The target is a muconolactone isomerase domain-containing protein from Pseudomonadota.

Target sequence: MEFLVRLEFAFPDEETKNAIVAAERDAGNALQEQGVLLRIWRDPGQPANWTLWKAADATEFHTIFSGLPAFPYFRNVRIHPLASHPIDPGHQV

Starting antibody Fv, numbered sequentially along each chain: VH: QVQLVESGGNVVQPGRSLRLSCTASGFTFSSSHMHWVRQAPDKGLEWVAIIWNGGGPKFYADSVKGRFTISRDNSKDTLYLQMNSLRAEDTAVYYCAKEFRIGLFHYGMDVWGQGTTVTVSS VL: DIQMTQSPSTLSASVGDRVTITCRASQSIAKFLAWYQQKPGKAPKLLIYKASNLESGVPSRFSGSGSGTEFTLTISGLQPDDFATYYCQQVLLRPTFGQGTKVEIK

The two are predicted to dock like this:
């Protein structure tokens, strides 16, 4: 399954932000190499991003997503599980 | 009692493979991230690998990436380390460790096994 | 990788002394630092998490401080049970350890 996510960040201070963002980028790069994080975009002009994830089901997605270094600082999270469409069947799991 | 018990350590020649196991009890294994940490004779601690609680995401130290594979079987409360293409510098005591979690945050390793010894020599 | 550098490598002290061990990170880790105690032939034991919080059952003579790149473990009134090797660890990313500090008697 694919999961489309929009989220914002709220860090308590600059020191925490700098440390967590560095760890999050490393985790994100590794998860791209593992085929788990498929795409990532900035939401222009906002402290927010859009991400596309691959997981077998919602439980697996949750265990991946909740393990991210920045997870405690995510705000306004929108998660959209996506089904295949006959015109574009998407990524098969 | 919260407990971790490693097994599978042995003496092997360079280039060989070995599989370590770690059996967990006294906590919800499937809810914890798990680590392998090693310590060469008379040396410090070296982090080796982590596997996240769902068994999907995995991360390795550069020194072992591509040679070692961490895995888990949550139905058996067991953590594994498959070690391929072993080198003399892999000689160490290997510990499994449970990640310490408070709320949404992870704060190190609060439960450790007693270790299993791997010796790689010709 | 984030490198952790401890000093000193070895420290000689007497019972009752105040002992200070320092740990430096190669980049900011905020307060995502742990301290461990290890005795010969034993697994490490968690002492301090989040730079300054004592783990359950750890004596109050142990204290931790610091944030960012500089951290300190202090033992006030050293006891015979405290002669061991101490490790810092950043727990933010690929949790790397310092090289250790051995605290010896006398």

All structures and outcomes here are computed predictions, and none was tested by experiment.

## Design 1

Heavy G54E/F59L was strongly disfavored by the calculation relative to its parent, the starting antibody. Heavy G54 had only grazed target T63, while heavy F59 lay against target A30 and L31. The variant had no reliable pose, so its contacts are unknown. Leucine may have covered that nonpolar patch less well than a ring, or the new glutamate may have fitted poorly.

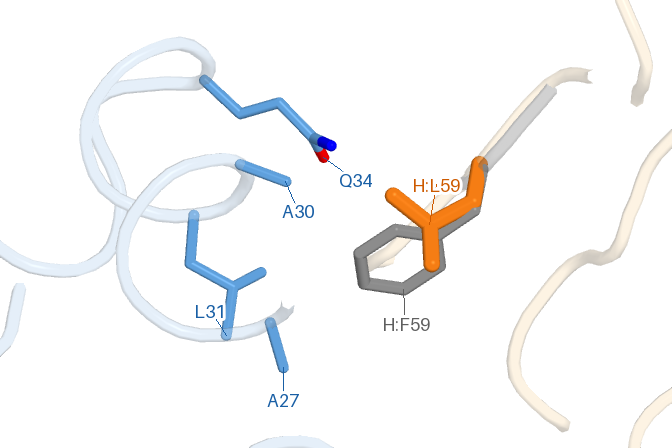
Heavy F59L laid onto the parent's pose near target A27, A30, L31 and Q34, with the old side chain gray, the new one orange and target residues blue. The close-ups each come from a single predicted structure, whose polar contacts are dashed; the text follows the consensus of the predictions, so the two can differ.

## Design 2

Heavy L104F with light F32W was predicted to bind far worse. In the parent, heavy L104 rested against target F71 and P72, and light F32 against target I20. Both substitutions added bulk where the surfaces already met. Crowding is therefore plausible, although the variant could not be placed with confidence.

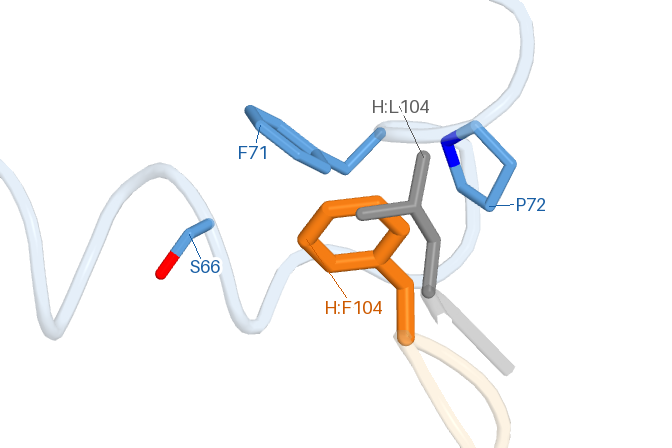
Heavy L104F with target S66, F71 and P72.

## Design 3

Heavy F105W with light A30P/L92S was predicted to destabilize the complex greatly. Heavy F105 had contacted target P72 and Y73, while light A30 and L92 met target E15 and A23, respectively. No dependable pose emerged to show whether the larger ring, the backbone restriction of proline or the loss of nonpolar surface mattered most.

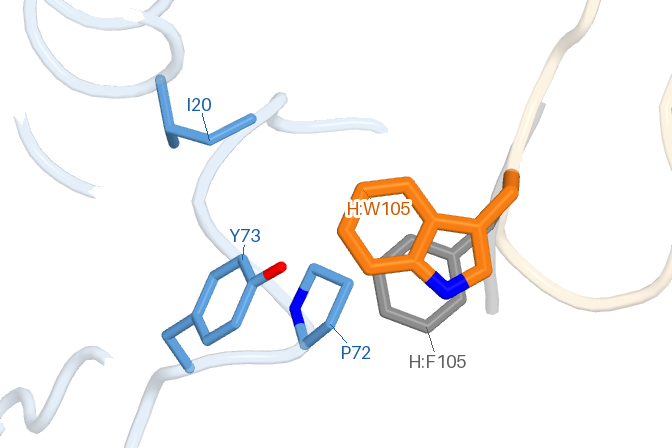
Heavy F105W with target I20, P72 and Y73.

## Design 4

The calculation disfavored heavy P57N/F59Y. The original proline and phenylalanine together covered a hydrophobic patch formed by target A30, L31 and I64. The variant sat differently, with heavy N57 skimming target S66 and F71, and heavy Y59 hydrogen bonding to the backbone of target S66. Polar groups are costly to bury without a partner, which may explain the move away from the patch.

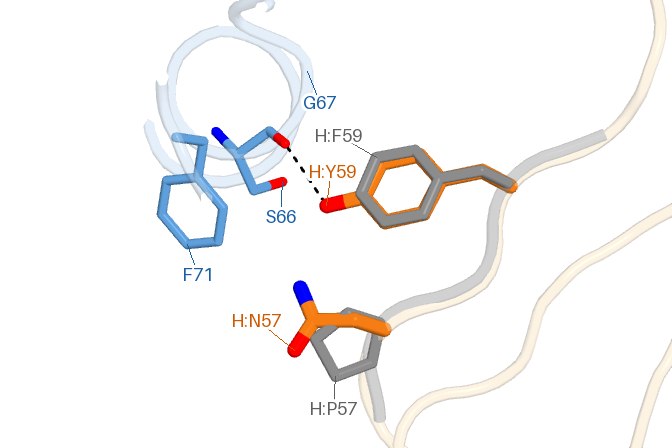
Heavy P57N/F59Y near target S66, G67 and F71, with the parent laid onto the new pose.

## Design 5

Heavy L104A with light F32Y/L93Y was predicted to be very harmful. Heavy A104 still met target F71 and P72, light Y32 kept target I20 and added a hydrogen bond to target Y73, and light Y93 extended from target D26 to A23 and A27. Elsewhere, however, light A30 lost target E15, and light R94 lost its salt bridge to target D26. Those losses may have outweighed the local gains.

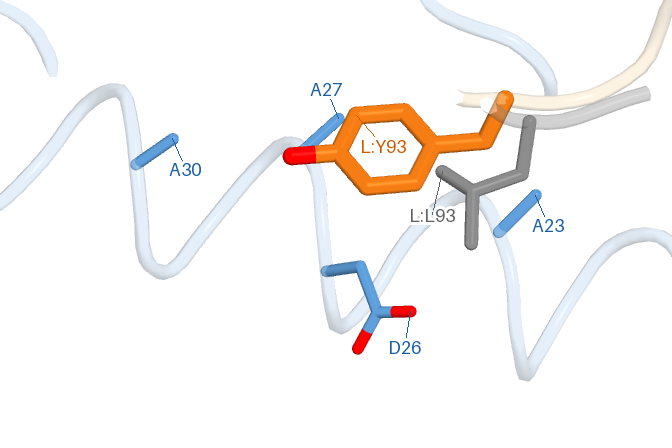
Light L93Y with target A23, D26, A27 and A30.

## Design 6

Much worse binding was predicted for heavy W52Y with light R94F. Heavy W52 had covered target I64, G67 and L68. Tyrosine instead met target T63 and G67 and hydrogen bonded to the latter's backbone, probably a poor exchange for the hydrophobic contacts. Light F94 touched target D26 but could not replace the salt bridge, and light L93 lost contact with that aspartate.

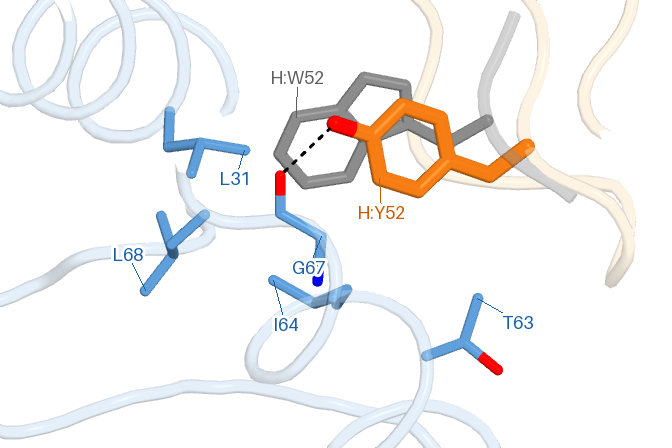
Heavy W52Y with target L31, T63, I64, G67 and L68.

## Design 7

Light L93F/R94S was predicted to be roughly harmless, and the starting antibody remained the parent. Light F93 reached beyond target D26 to A23, A27 and A30. Light S94 made no lasting contact, so the salt bridge to target D26 disappeared, as did that between heavy K65 and target E33. Broader packing may have offset the missing charge pairs.

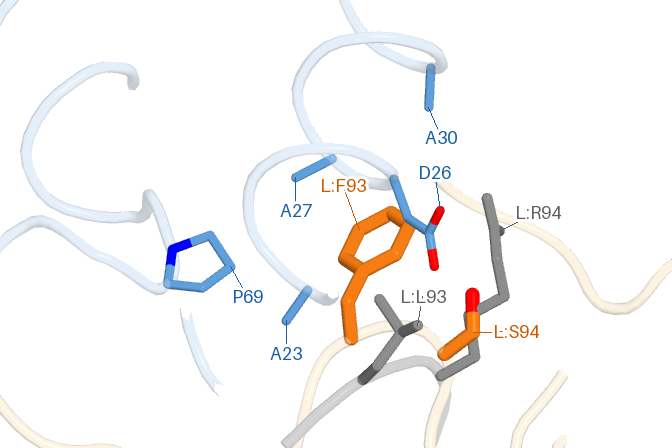
Light L93F/R94S with target A23, D26, A27, A30 and P69.

## Design 8

Heavy L104G with light S28V was favored by the calculation and became the parent. Light V28 settled against target E15, which serine had only brushed. Heavy G104 gave up the leucine's packing against target F71 and P72, retaining only a faint touch on the proline. The valine contact or greater freedom in the heavy CDR-H3 loop could have helped, but the substitutions were not tried separately.

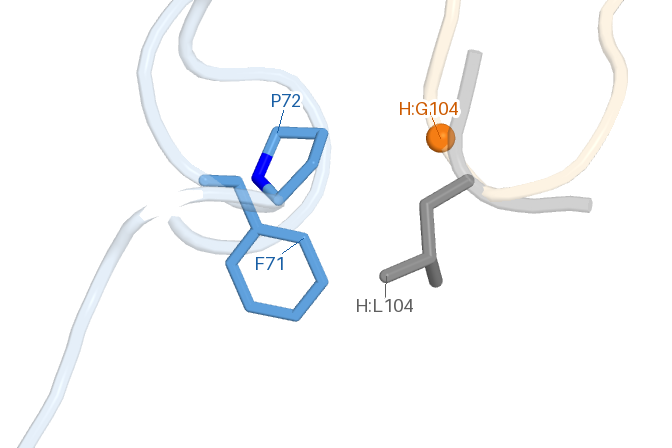
Heavy L104G with target F71 and P72.

## Design 9

Against this new parent, heavy P57S/G103P was predicted to bind much worse. Heavy P57 had nestled against target L31 and I64, which serine scarcely reached. Heavy P103 lost the glycine's marginal contact with target P72 and may have constrained its loop. As in design 4, a polar replacement for heavy P57 accompanied poorer coverage of the hydrophobic patch.

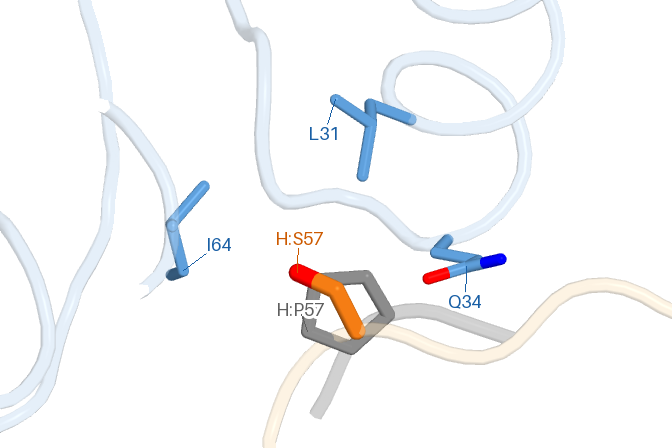
Heavy P57S with target L31, Q34 and I64.

## Design 10

Heavy N53E with light L93F was predicted to stabilize the complex, and both substitutions were carried forward. Heavy E53 rested against target T63, which asparagine had hardly reached. Light F93 added target A23 to the leucine's contacts with D26 and A27, although light R94 lost its salt bridge. Alanines leave room for a flat ring to lie along a helix, so the phenylalanine may have contributed alongside the glutamate.

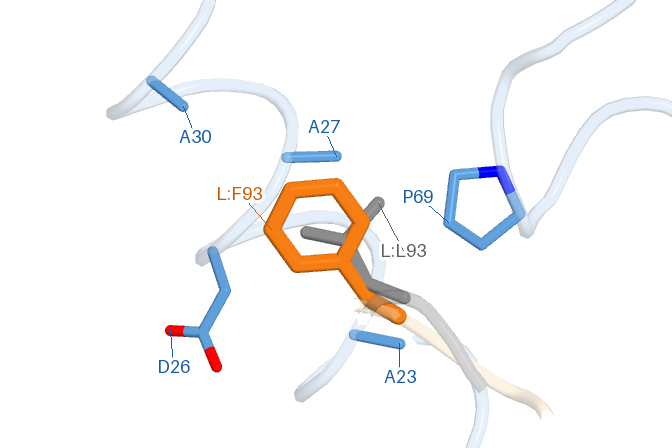
Light L93F with target A23, D26, A27, A30 and P69.

## Design 11

The calculation strongly disfavored heavy H33Y/H106S with light F93L. Heavy H106 had hydrogen bonded to the backbone of target G67, a residue that heavy H33 also grazed, and neither replacement held a steady contact. The pose changed, with light L93 meeting target P69 in place of A23, D26 and A27. Losing the backbone bond and the ring together may have let the antibody shift.

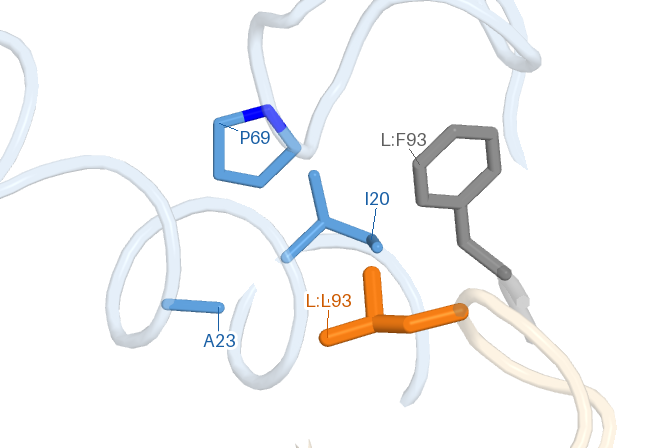
Light F93L near target I20, A23 and P69, with the parent laid onto the new pose.

## Design 12

Heavy E53K with light F93L was predicted to be highly destabilizing. Heavy K53 still lay against target T63, and light L93 kept target D26 and A27 but lost A23. So modest a change in contacts does not fully explain the large drop. Reversing the charge at heavy position 53 may also have mattered.

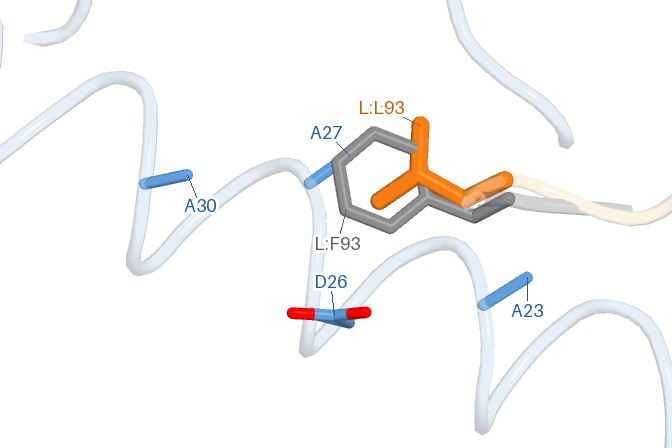
Light F93L with target A23, D26, A27 and A30.

## Design 13

Pairing heavy W52Y with light L92D was predicted to be very harmful, and gave no trustworthy pose. In the parent, heavy W52 covered target I64, G67 and L68, and light L92 lay on target A19 and A23. Alanines offer nothing to compensate a buried charge, so the aspartate may have compounded any cost of the smaller ring.

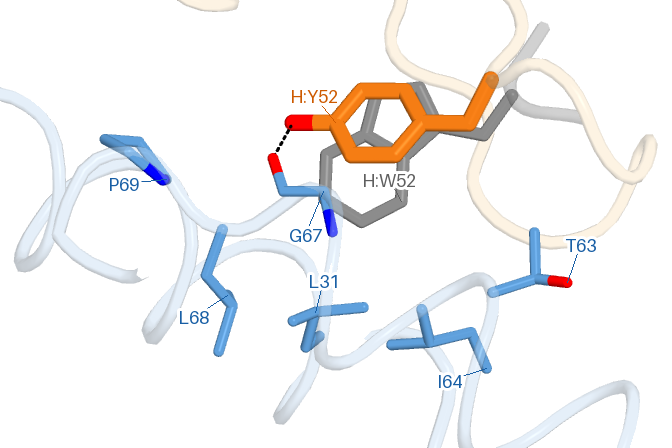
Heavy W52Y with target L31, T63, I64, G67, L68 and P69.

## Design 14

Heavy K58H with light F32L was predicted to bind worse. In an altered pose, heavy H58 met target H62, replacing the hydrogen bond from the heavy K58 backbone to target Q34. Light L32 left target I20 and only skirted target T16 and Y73. Histidine has the same backbone as lysine, so the lost bond probably reflected repositioning.

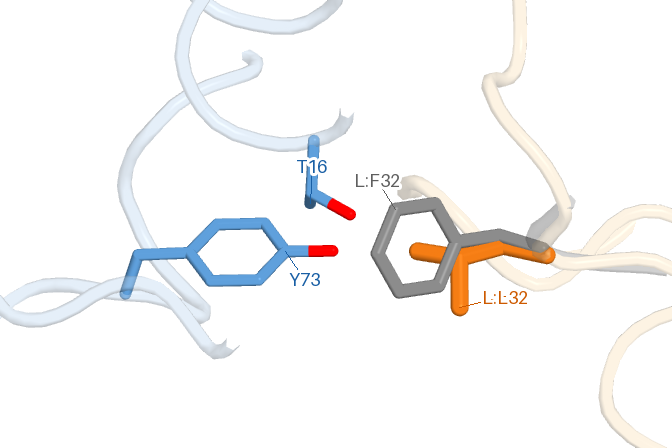
Light F32L near target T16 and Y73, with the parent laid onto the new pose.

## Design 15

Heavy G104V with light F93K was heavily disfavored by the calculation, and its pose was uncertain. Heavy G104 had lightly touched target S66, F71 and P72, while light F93 spanned target A23, D26 and A27. Lysine might in principle pair with the aspartate, but it lacks the ring's flat surface. Branched valine may also have restricted the heavy loop.

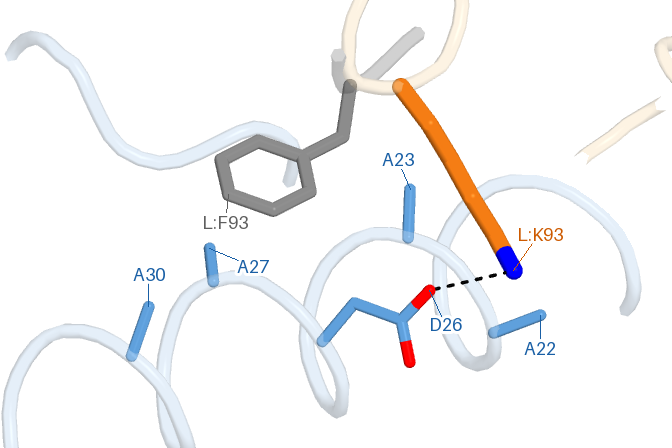
Light F93K with target A22, A23, D26, A27 and A30.

## Design 16

Heavy G54V/F105N/H106R was predicted to be helpful and became the next parent. Heavy V54 reached target T63, where glycine had made no stable contact. Heavy N105 kept target P72 and exchanged ring packing against target Y73 for a hydrogen bond. Heavy R106 preserved the bond to the target G67 backbone.

On the other chain, light F93 gained target P69, and light R94 lay against target D26 with its salt bridge restored. The benefit may have come from this combined adjustment, and cannot be assigned to any single substitution.

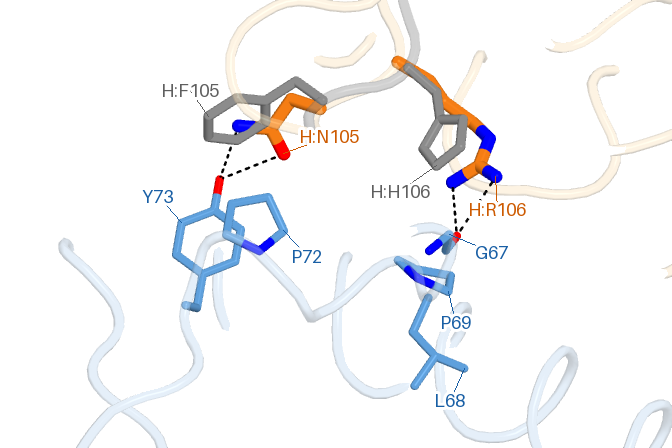
Heavy F105N/H106R with target G67, L68, P69, P72 and Y73.

## Design 17

Heavy F59I with light V28Y was predicted to destabilize the complex severely. Isoleucine only grazed target A30 and Q34, whereas phenylalanine had covered A30 and L31. Light Y28 made firmer contact with target E15, heavy V54 gained target E60, and light F93 traded target P69 for A23, while light R94 stopped packing against target D26. As in design 1, an aliphatic side chain may have been an inadequate substitute for the heavy F59 ring.

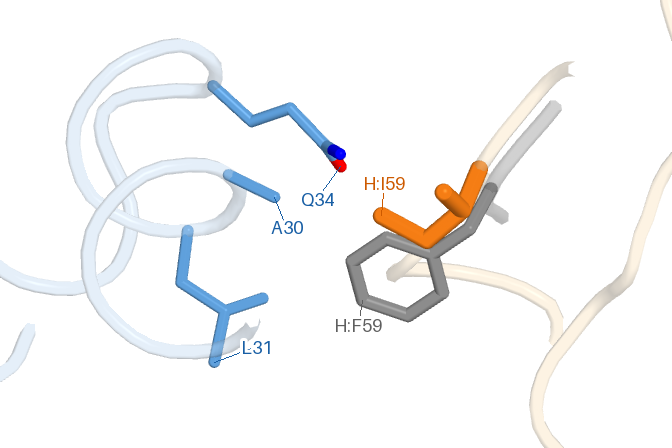
Heavy F59I with target A30, L31 and Q34.

## Design 18

Far worse binding was predicted for heavy R106A with light F93Y/R94Y. Heavy A106 lost the hydrogen bond to the target G67 backbone. Light Y94 gave up the salt bridge to target D26 and merely brushed target A30, while light Y93 kept target D26 and A27 and swapped P69 for A23. Removing the arginines' polar interactions is a likely explanation, although the extra hydroxyl on light Y93 could also have contributed.

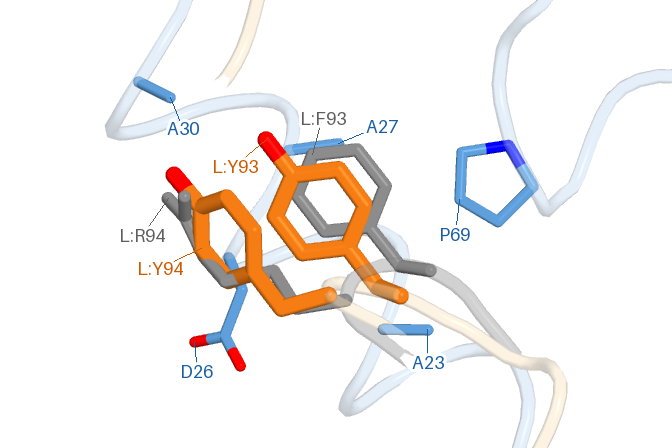
Light F93Y/R94Y with target A23, D26, A27, A30 and P69.

## The resulting antibody

Design 16 was the best overall and was predicted to bind far better than the starting antibody. It carried heavy N53E/G54V/L104G/F105N/H106R and light S28V/L93F, accumulated through designs 8, 10 and 16.

Final sequence: VH: QVQLVESGGNVVQPGRSLRLSCTASGFTFSSSHMHWVRQAPDKGLEWVAIIWEVGGPKFYADSVKGRFTISRDNSKDTLYLQMNSLRAEDTAVYYCAKEFRIGGNRYGMDVWGQGTTVTVSS VL: DIQMTQSPSTLSASVGDRVTITCRASQVIAKFLAWYQQKPGKAPKLLIYKASNLESGVPSRFSGSGSGTEFTLTISGLQPDDFATYYCQQVLFRPTFGQGTKVEIK

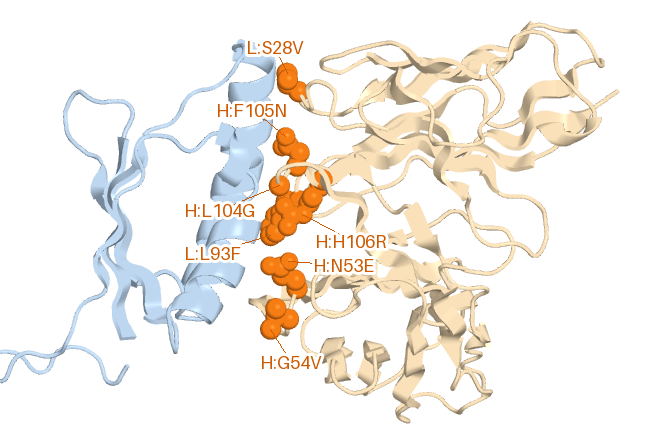
The whole final complex, with the target pale blue, the antibody pale orange and side chains that differ from the start as orange spheres.

## What this target wants from a binder

Because substitutions always came in groups, preferences at individual positions are inferences. The predictions favored a hydrophobic center, with heavy W52, P57 and F59 covering target A30, L31, I64, G67 and L68. They also favored nonpolar side chains along the target's alanine-rich helix: light F32 at target I20, light L92 at target A19 and A23, and light F93 at target D26 and A27.

Around that center, the favored design offered hydrogen bonds from heavy R101 and R106 to the backbones of target S66 and G67, from heavy N105 to target Y73, and from the heavy K58 backbone to target Q34. Light R94 and heavy K65 supplied positive charges for target D26 and E33, although losing these salt bridges was sometimes tolerated. Heavy E53 and V54 provided enough side chain to reach target T63, light A30, S67 and G68 engaged target E15, and glycine sufficed at heavy position 104.

The calculation disfavored designs that shrank heavy W52, replaced heavy F59 or light F32, made heavy P57 or light L92 polar, or left heavy position 106 too short to reach the target backbone. It likewise disfavored those with lysine at heavy position 53, or lysine or tyrosine at light position 93. Designs that gained a hydrogen bond while uncovering the hydrophobic center were predicted to bind worse, so the predictions favored keeping that center intact and building polar contacts around it.